The target is the N-acyltransferase YncA.

Target sequence: MSLAIRPATDADLPAINAIYNHYVLTSTTTYDLEPLSLEERQRWFAGREPIHPVIVVVDDAAGGKLVGWGSLNVFRSKPGYRFTVENSVYVHPEHHRQGIGSLIIEHQIRQAQELGLHAIVAGIGAEQAASIALHGKHGFVEVARFREVGRKFDQWLDVVFMQRLIK

Starting binder sequence: RGEKLSRKEAKEIAKIVKEKYGEEAKELGVDLASPLFVFQKKGKLYLQIEKMQVVVDYDPNASLEEMAEKLGEALIEEAKK

Here is the predicted structure of the unmutated complex.
Amino acid sequence: MSLAIRPATDADLPAINAIYNHYVLTSTTTYDLEPLSLEERQRWFAGREPIHPVIVVVDDAAGGKLVGWGSLNVFRSKPGYRFTVENSVYVHPEHHRQGIGSLIIEHQIRQAQELGLHAIVAGIGAEQAASIALHGKHGFVEVARFREVGRKFDQWLDVVFMQRLIK
Amino acid sequence: RGEKLSRKEAKEIAKIVKEKYGEEAKELGVDLASPLFVFQKKGKLYLQIEKMQVVVDYDPNASLEEMAEKLGEALIEEAKK
Repeated sequence: MSLAIRPATDADLPAINAIYNHYVLTSTTTYDLEPLSLEERQRWFAGREPIHPVIVVVDDAAGGKLVGWGSLNVFRSKPGYRFTVENSVYVHPEHHRQGIGSLIIEHQIRQAQELGLHAIVAGIGAEQAASIALHGKHGFVEVARFREVGRKFDQWLDVVFMQRLIK
Repeated sequence: RGEKLSRKEAKEIAKIVKEKYGEEAKELGVDLASPLFVFQKKGKLYLQIEKMQVVVDYDPNASLEEMAEKLGEALIEEAKK
């Protein structure tokens, strides 16, 4: 396995969407309830600002197979929040525990520094212990826990917010 | 069945597509044993198989088998490209 990180391109969007839609249908790692069409994913990508990059992890030993992706996203829309982003990290379901999540988060921290961002916030389902531990390993700290703010699979879901201040 | 497709119905459509089109798709390089999803949005019915996504109009009056046949034919047509 020979992993590389690079910016996403339009050609990556079908694979990005395949990973995302798997999690929409099977887990609480995202609170979208319905899969995205490819057209919706394309509009999402085209509408992004330079301070909200999308990256992919590819396995060069497997013909460039996309094995993970991540993005820095709007935290809140009012302009006073513009220096804070929320990150998303998605690892291909068959490639967990191979360090891909760490590669994405490390890269996102470097991107945030290079882009002049002040903070990254991760909203993580309280049941996602591995993700909480992974973010903690990279200097994120729990700053809030919201009880029963999500609803999926007929369950109320708690969300933990973890934060990394950049520098 | 109303305007909205249930998750159970979507899974049944997916199962029918695999059963009816699996051999033909495989000859075209598409293995339907791979992760395959059926879902509905805004009057459209989608099938996703790995990176490939096809779409047809959703007909609330069609049987699950009829919808599976529309998706399966669209999948085969896309696979030929």

All structures and binding effects described here are computational predictions, not measurements.

Trial 1 makes the change Q48T in the binder's second strand, where Gln48 hydrogen-bonds to target Asn21. According to the prediction, the Q48T variant binds the target worse than the parent (the best design so far, here the starting sequence). The variant cannot be placed reliably on the target, so its contacts are unknown. Threonine can also form hydrogen bonds, but may be too short to reach Asn21. Gln48 is kept.

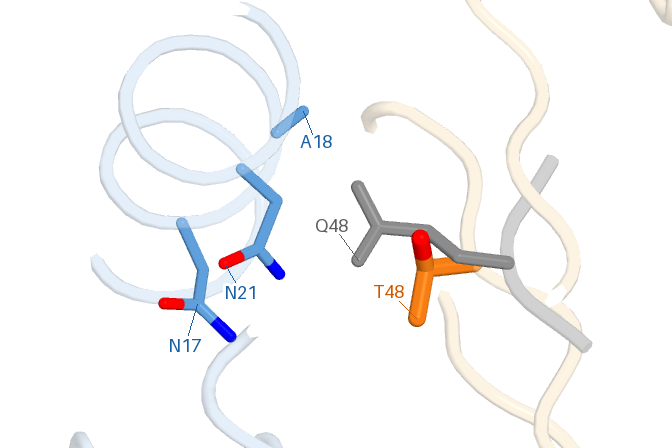
Q48T is shown with target Asn17, Ala18 and Asn21, with the old side chain in gray, the new one in orange and target residues in blue. Dashes in these pictures mark polar contacts in a single prediction; the discussion ignores those that don't recur across predictions.

Trial 2 introduces E50Q in a binder loop, where Glu50 only grazes target Ala18. Swapped into the parent, the change is predicted to impair binding. No dependable model of the complex emerges. Glutamine keeps the size of glutamate but removes its negative charge, so charge may matter, although the parent's contacts do not explain why. Glu50 stays.

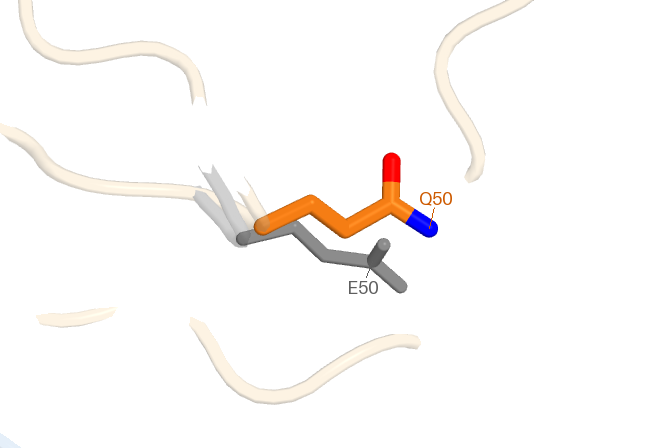
E50Q is shown, with no target residue near enough to be drawn.

Trial 3 tests F39L in the binder's first strand, where Phe39 rests against target Pro35, Leu36 and Ser37. F39L likely disfavors complex formation in the model. The variant's position on the target is uncertain. Leucine is also hydrophobic, but may cover this target loop less well than a broad, flat ring. The parent is unchanged.

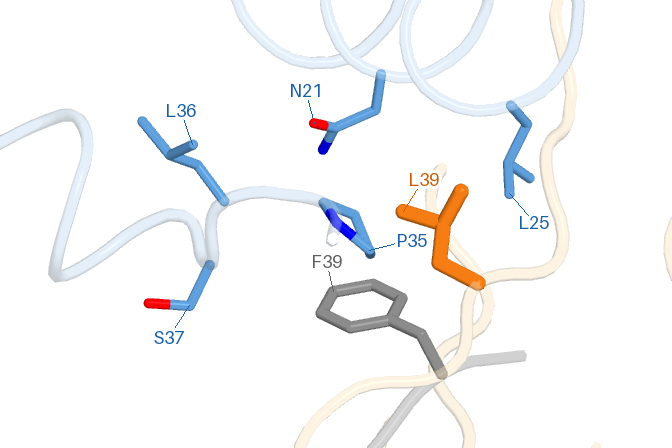
F39L is shown with target Asn21, Leu25, Pro35, Leu36 and Ser37.

Trial 4 makes Q53F in the binder's third strand. Gln53 hydrogen-bonds to the backbone of target Leu36 and Leu38 and lies against Ser37 and Leu38. With Q53F, predicted binding weakens. The new contacts cannot be assigned, but a phenyl ring cannot replace the amide's hydrogen bonds and may leave the target backbone without a partner. Gln53 is retained.

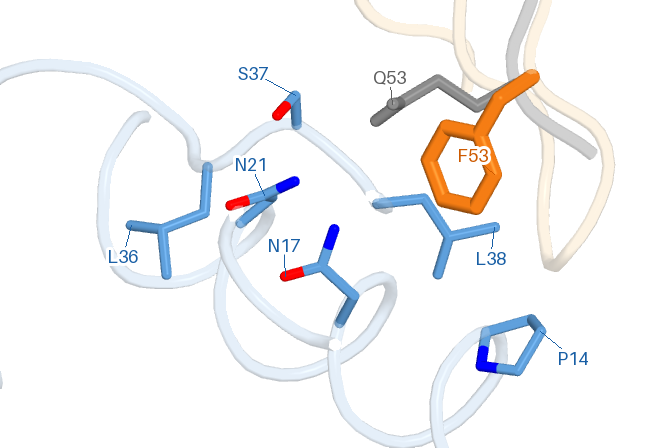
The Q53F variant is laid onto the parent's pose, with target Pro14, Asn17, Asn21, Leu36, Ser37 and Leu38.

Trial 5 combines A33D and F37N. Binder Ala33, in a loop, has no persistent target contact, while Phe37, in the first strand, leans on target Leu25. In the prediction, the A33D/F37N variant looks like a far better binder than the parent. Asp33 likewise makes no lasting contact, but Asn37 hydrogen-bonds to the backbone of target Ala18 and His22 and sits against Asn21 and Leu25.

The binder also shifts. Its Pro35 now meets target His92, its Gln48 hydrogen-bonds to the backbone of target Leu36, and its Glu50 forms a backbone-to-backbone hydrogen bond with target Ala15. In exchange, binder Phe39, Lys41 and Lys51 lose their packing against target Leu36, Glu40 and Pro14, respectively. A small polar residue at position 37 plausibly lets the binder settle closer to the target helix, although neither change is tested alone and the gain belongs to the pair. Both are carried forward.

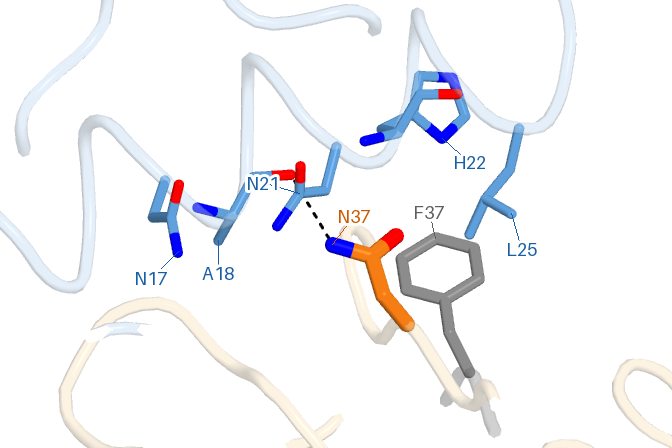
F37N is shown with target Asn17, Ala18, Asn21, His22 and Leu25.

Trial 6 introduces S34F in a binder loop, where Ser34 only brushes target His92 and Glu94. According to the prediction, the S34F variant binds better than the parent. Phe34 lies against target His22, Pro93 and Glu94, and its backbone hydrogen-bonds to His92, while binder Asn37 loses its bond to the backbone of target His22. The ring probably covers a surface that serine is too small to reach. This variant becomes the parent.

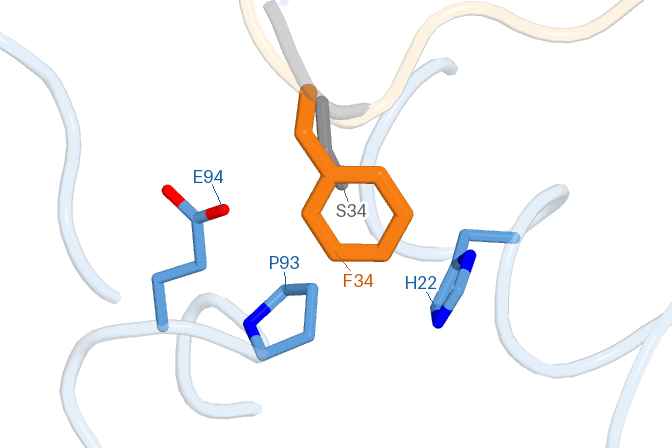
S34F is shown with target His22, Pro93 and Glu94.

Trial 7 tests Q40D in the binder's first strand, where Gln40 has no consistent contact with the target. Swapped into the parent, the change does not appreciably alter predicted binding. Asp40 does not engage the target either, which may explain the tolerance, although binder Arg7 loses contact with target Leu25. The change is not adopted.

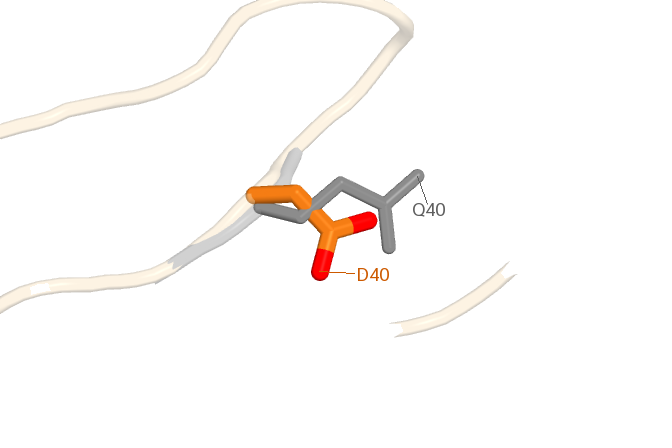
Q40D is shown, with no target residue close enough to appear.

Trial 8 makes F34W. Binder Phe34 contacts target His22, Pro93 and Glu94, and its backbone hydrogen-bonds to His92. F34W is expected to disfavor complex formation. Trp34 preserves these interactions and adds packing against target His92, so the contacts do not explain the loss. The larger ring may simply fit less comfortably. Phe34 stays.

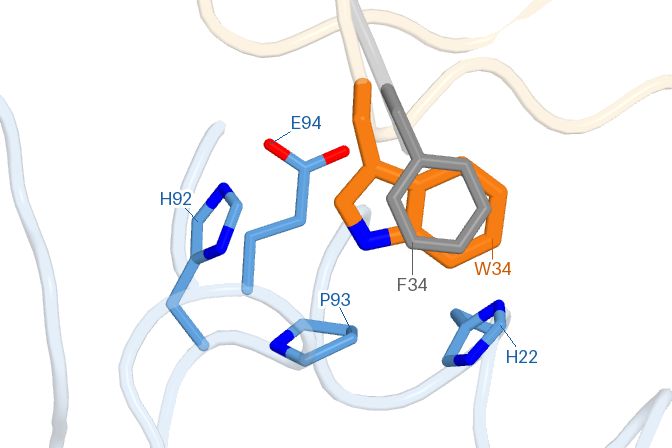
F34W is shown with target His22, His92, Pro93 and Glu94.

Trial 9 pairs Q48F with E50G. Binder Gln48 hydrogen-bonds to target Asn21 and the Leu36 backbone, while binder Glu50 rests on target Ala15 and shares a backbone hydrogen bond with it. With both changes, modelled binding weakens sharply. No trustworthy arrangement of the complex is found. Phenylalanine cannot make the amide's bonds, and glycine may loosen the loop, but their effects cannot be separated. Neither is kept.

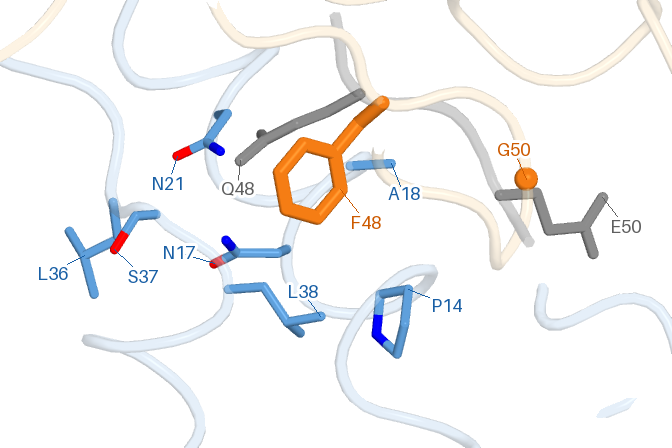
Q48F and E50G are shown with target Pro14, Asn17, Ala18, Asn21, Leu36, Ser37 and Leu38.

Trial 10 combines F34V and Q53M. Binder Phe34 covers target His22, Pro93 and Glu94. In the current parent, Gln53 lies against target Leu38 and hydrogen-bonds to its backbone and to Glu39. In the model, the F34V/Q53M variant looks like a far worse binder than the parent. Its placement is unresolved. Valine offers less surface than phenylalanine, methionine lacks the amide of glutamine, and either loss could contribute. Both changes are dropped.

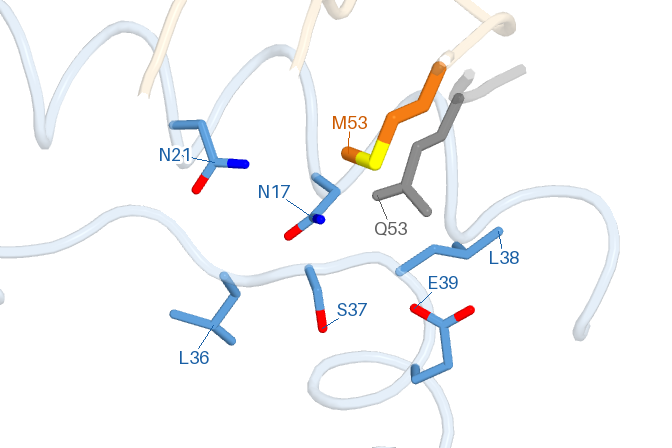
Q53M is shown with target Asn17, Asn21, Leu36, Ser37, Leu38 and Glu39.

Trial 11 introduces K41Y in the binder's first strand. Lys41 forms a salt bridge with target Glu40 and hydrogen-bonds to the backbone of target Pro35. According to the prediction, the K41Y variant binds far worse than the parent. Tyr41 touches and hydrogen-bonds to Glu40, but both the salt bridge and the backbone bond are gone. This acidic part of the target appears to prefer a flexible, positively charged side chain to a neutral ring. Lys41 is retained.

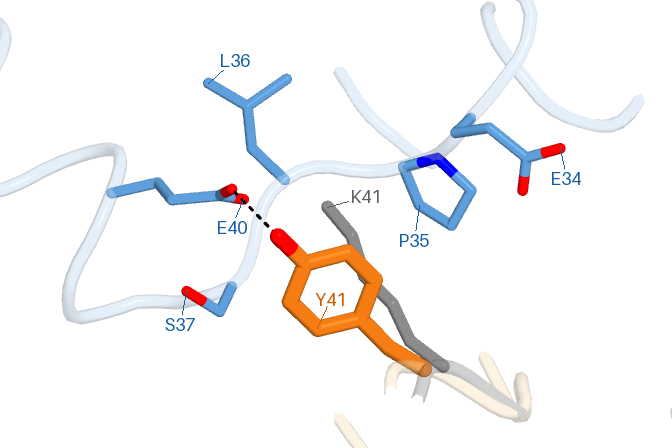
K41Y is shown with target Glu34, Pro35, Leu36, Ser37 and Glu40.

Trial 12 makes F34W and F39Y. Binder Phe34 sits on target His22, Pro93 and Glu94, and binder Phe39 on target Pro35. Swapped into the parent, the pair greatly impairs predicted binding. Trp34 now contacts target Ala18, Ile19, His92 and Pro93, giving up His22, Glu94 and the hydrogen bond to His92. Tyr39 stays on target Pro35 and bonds to the Leu36 backbone, and binder Arg7 gains a bond to the backbone of target Leu25. F34W is already unfavorable alone and probably contributes, while the share of F39Y is unknown. The parent stands.

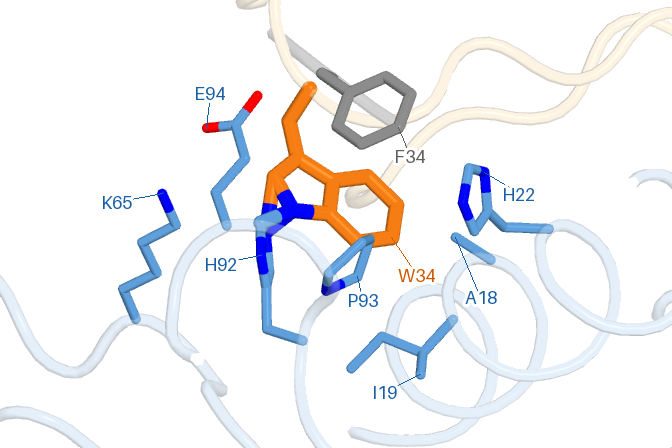
F34W is shown with target Ala18, Ile19, His22, Lys65, His92, Pro93 and Glu94.

Trial 13 pairs Q48F with E50D. Binder Gln48 bonds to target Asn21 and the Leu36 backbone, and binder Glu50 meets target Ala15 through packing and a backbone hydrogen bond. The pair is expected to strongly disfavor complex formation. The modelled complex is too uncertain to interpret. Keeping a negative charge at position 50 does not rescue a design carrying Q48F, which suggests that the Gln48 bonds matter, though the shorter aspartate could have its own cost. Neither change is adopted.

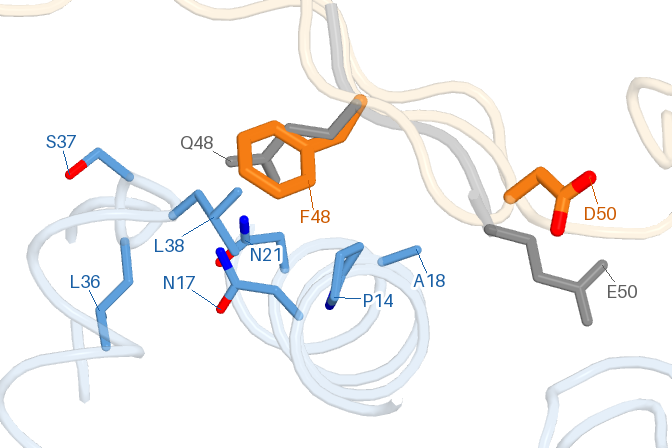
Q48F and E50D are shown with target Pro14, Asn17, Ala18, Asn21, Leu36, Ser37 and Leu38.

Trial 14 combines F39W and K41H. Binder Phe39 rests on target Pro35, while binder Lys41 bonds to that proline's backbone and pairs with target Glu40. With these changes, computed binding weakens greatly. Trp39 remains on Pro35, but His41 merely skims target Glu34. Binder Arg7 moves from target Leu25 to Phe153, and binder Gln48 gains contact with target Asn17 while losing its bond to the Leu36 backbone. Histidine is shorter than lysine and mostly neutral, so the lost salt bridge is a plausible cause, as with K41Y, although the bulk of Trp39 may add to it. Both changes are discarded.

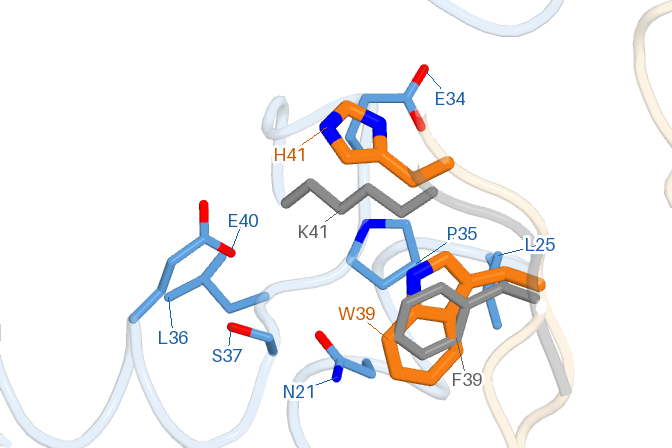
F39W and K41H are shown with target Asn21, Leu25, Glu34, Pro35, Leu36, Ser37 and Glu40.

Trial 15 makes R7V and F34L. Arg7, in the binder's first helix, lies against target Leu25, and binder Phe34 against target His22, Pro93 and Glu94. By prediction, the R7V/F34L variant looks like a much worse binder than the parent. It has no well-defined position on the target. Both replacements are smaller and may fall short of their partners, but the trial cannot apportion the loss. Arg7 and Phe34 are kept.

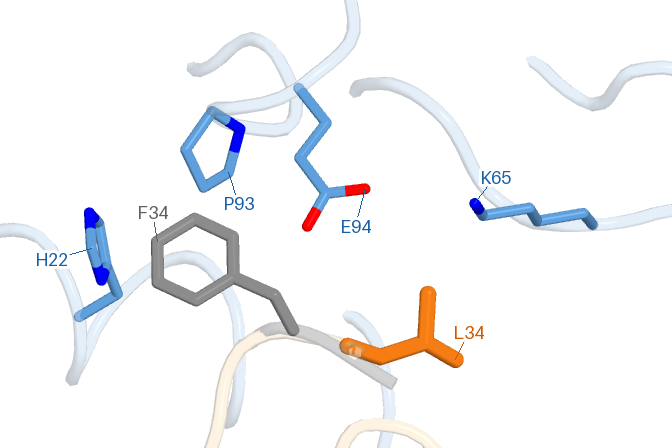
F34L is shown with target His22, Lys65, Pro93 and Glu94.

Trial 16 tests I49V in the binder's second strand, where Ile49 makes only glancing contact with target Pro14 and Ala18. According to the prediction, the I49V variant binds about as well as the parent. Val49 is similarly peripheral, which probably makes the lost methyl group unimportant. Binder Phe34 moves onto target Ala15, Ala18 and Ile19, losing His22, Pro93 and its bond to His92, so this ring may have more than one workable position. The change is not carried forward.

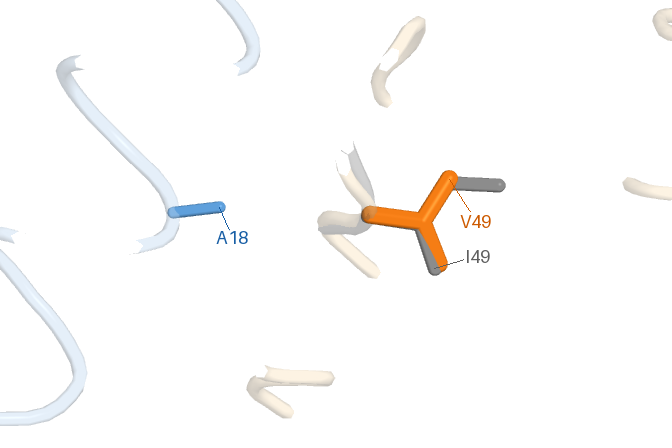
I49V is shown with target Ala18.

Trial 17 combines F34Y and Q53F. Binder Phe34 contacts target His22, Pro93 and Glu94, while binder Gln53 touches target Leu38 and bonds to its backbone and to Glu39. Swapped into the parent, the changes severely impair predicted binding. The new contacts cannot be established. Q53F is unfavorable alone in the starting design, so the lost amide probably contributes, while the effect of the tyrosine hydroxyl is not isolated. Neither change is kept.

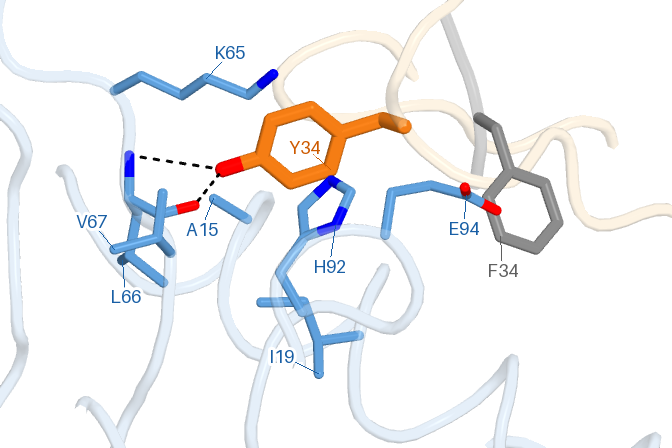
F34Y is shown with target Ala15, Ile19, Lys65, Leu66, Val67, His92 and Glu94.

The best design overall is that of trial 6, which carries A33D, S34F and F37N. It is predicted to bind far better than the starting design, and its interface is modelled with confidence.

Final binder sequence: RGEKLSRKEAKEIAKIVKEKYGEEAKELGVDLDFPLNVFQKKGKLYLQIEKMQVVVDYDPNASLEEMAEKLGEALIEEAKK

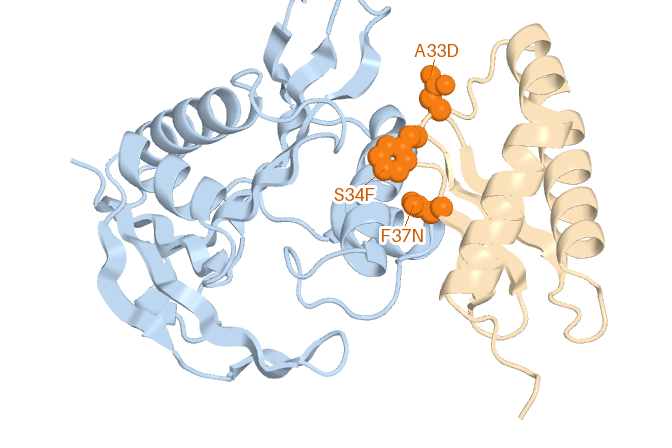
The final complex is shown with the target in pale blue, the binder in pale orange and the side chains that differ from the start as orange spheres.

Against this face of YncA, the predictions favor a binder that combines aromatic packing with hydrogen bonds to the target backbone. They favor phenylalanine at binder position 34, against target His22, Pro93 and Glu94, and at position 39, against target Pro35. Amides suit the polar sites: binder Asn37 (introduced together with Asp33) at the backbone of target Ala18, Gln48 at target Asn21 and the Leu36 backbone, and Gln53 at target Glu39 and the Leu38 backbone. A long, positively charged side chain is preferred at position 41, where lysine reaches both target Glu40 and the Pro35 backbone. Glutamate is preferred to glutamine at position 50, whose backbone bonds to target Ala15. Binder Arg7, Pro35 and Tyr46 supply further packing, though none is tested alone.

The predictions argue against shortening Gln48, replacing the interface glutamines with hydrophobic residues, or trading Lys41 for a neutral ring. They also disfavor tryptophan at position 34 and leucine at position 39, and every paired change that replaces either phenylalanine fares poorly. Binder positions 40 and 49 tolerate the modest changes tried, without predicted gain.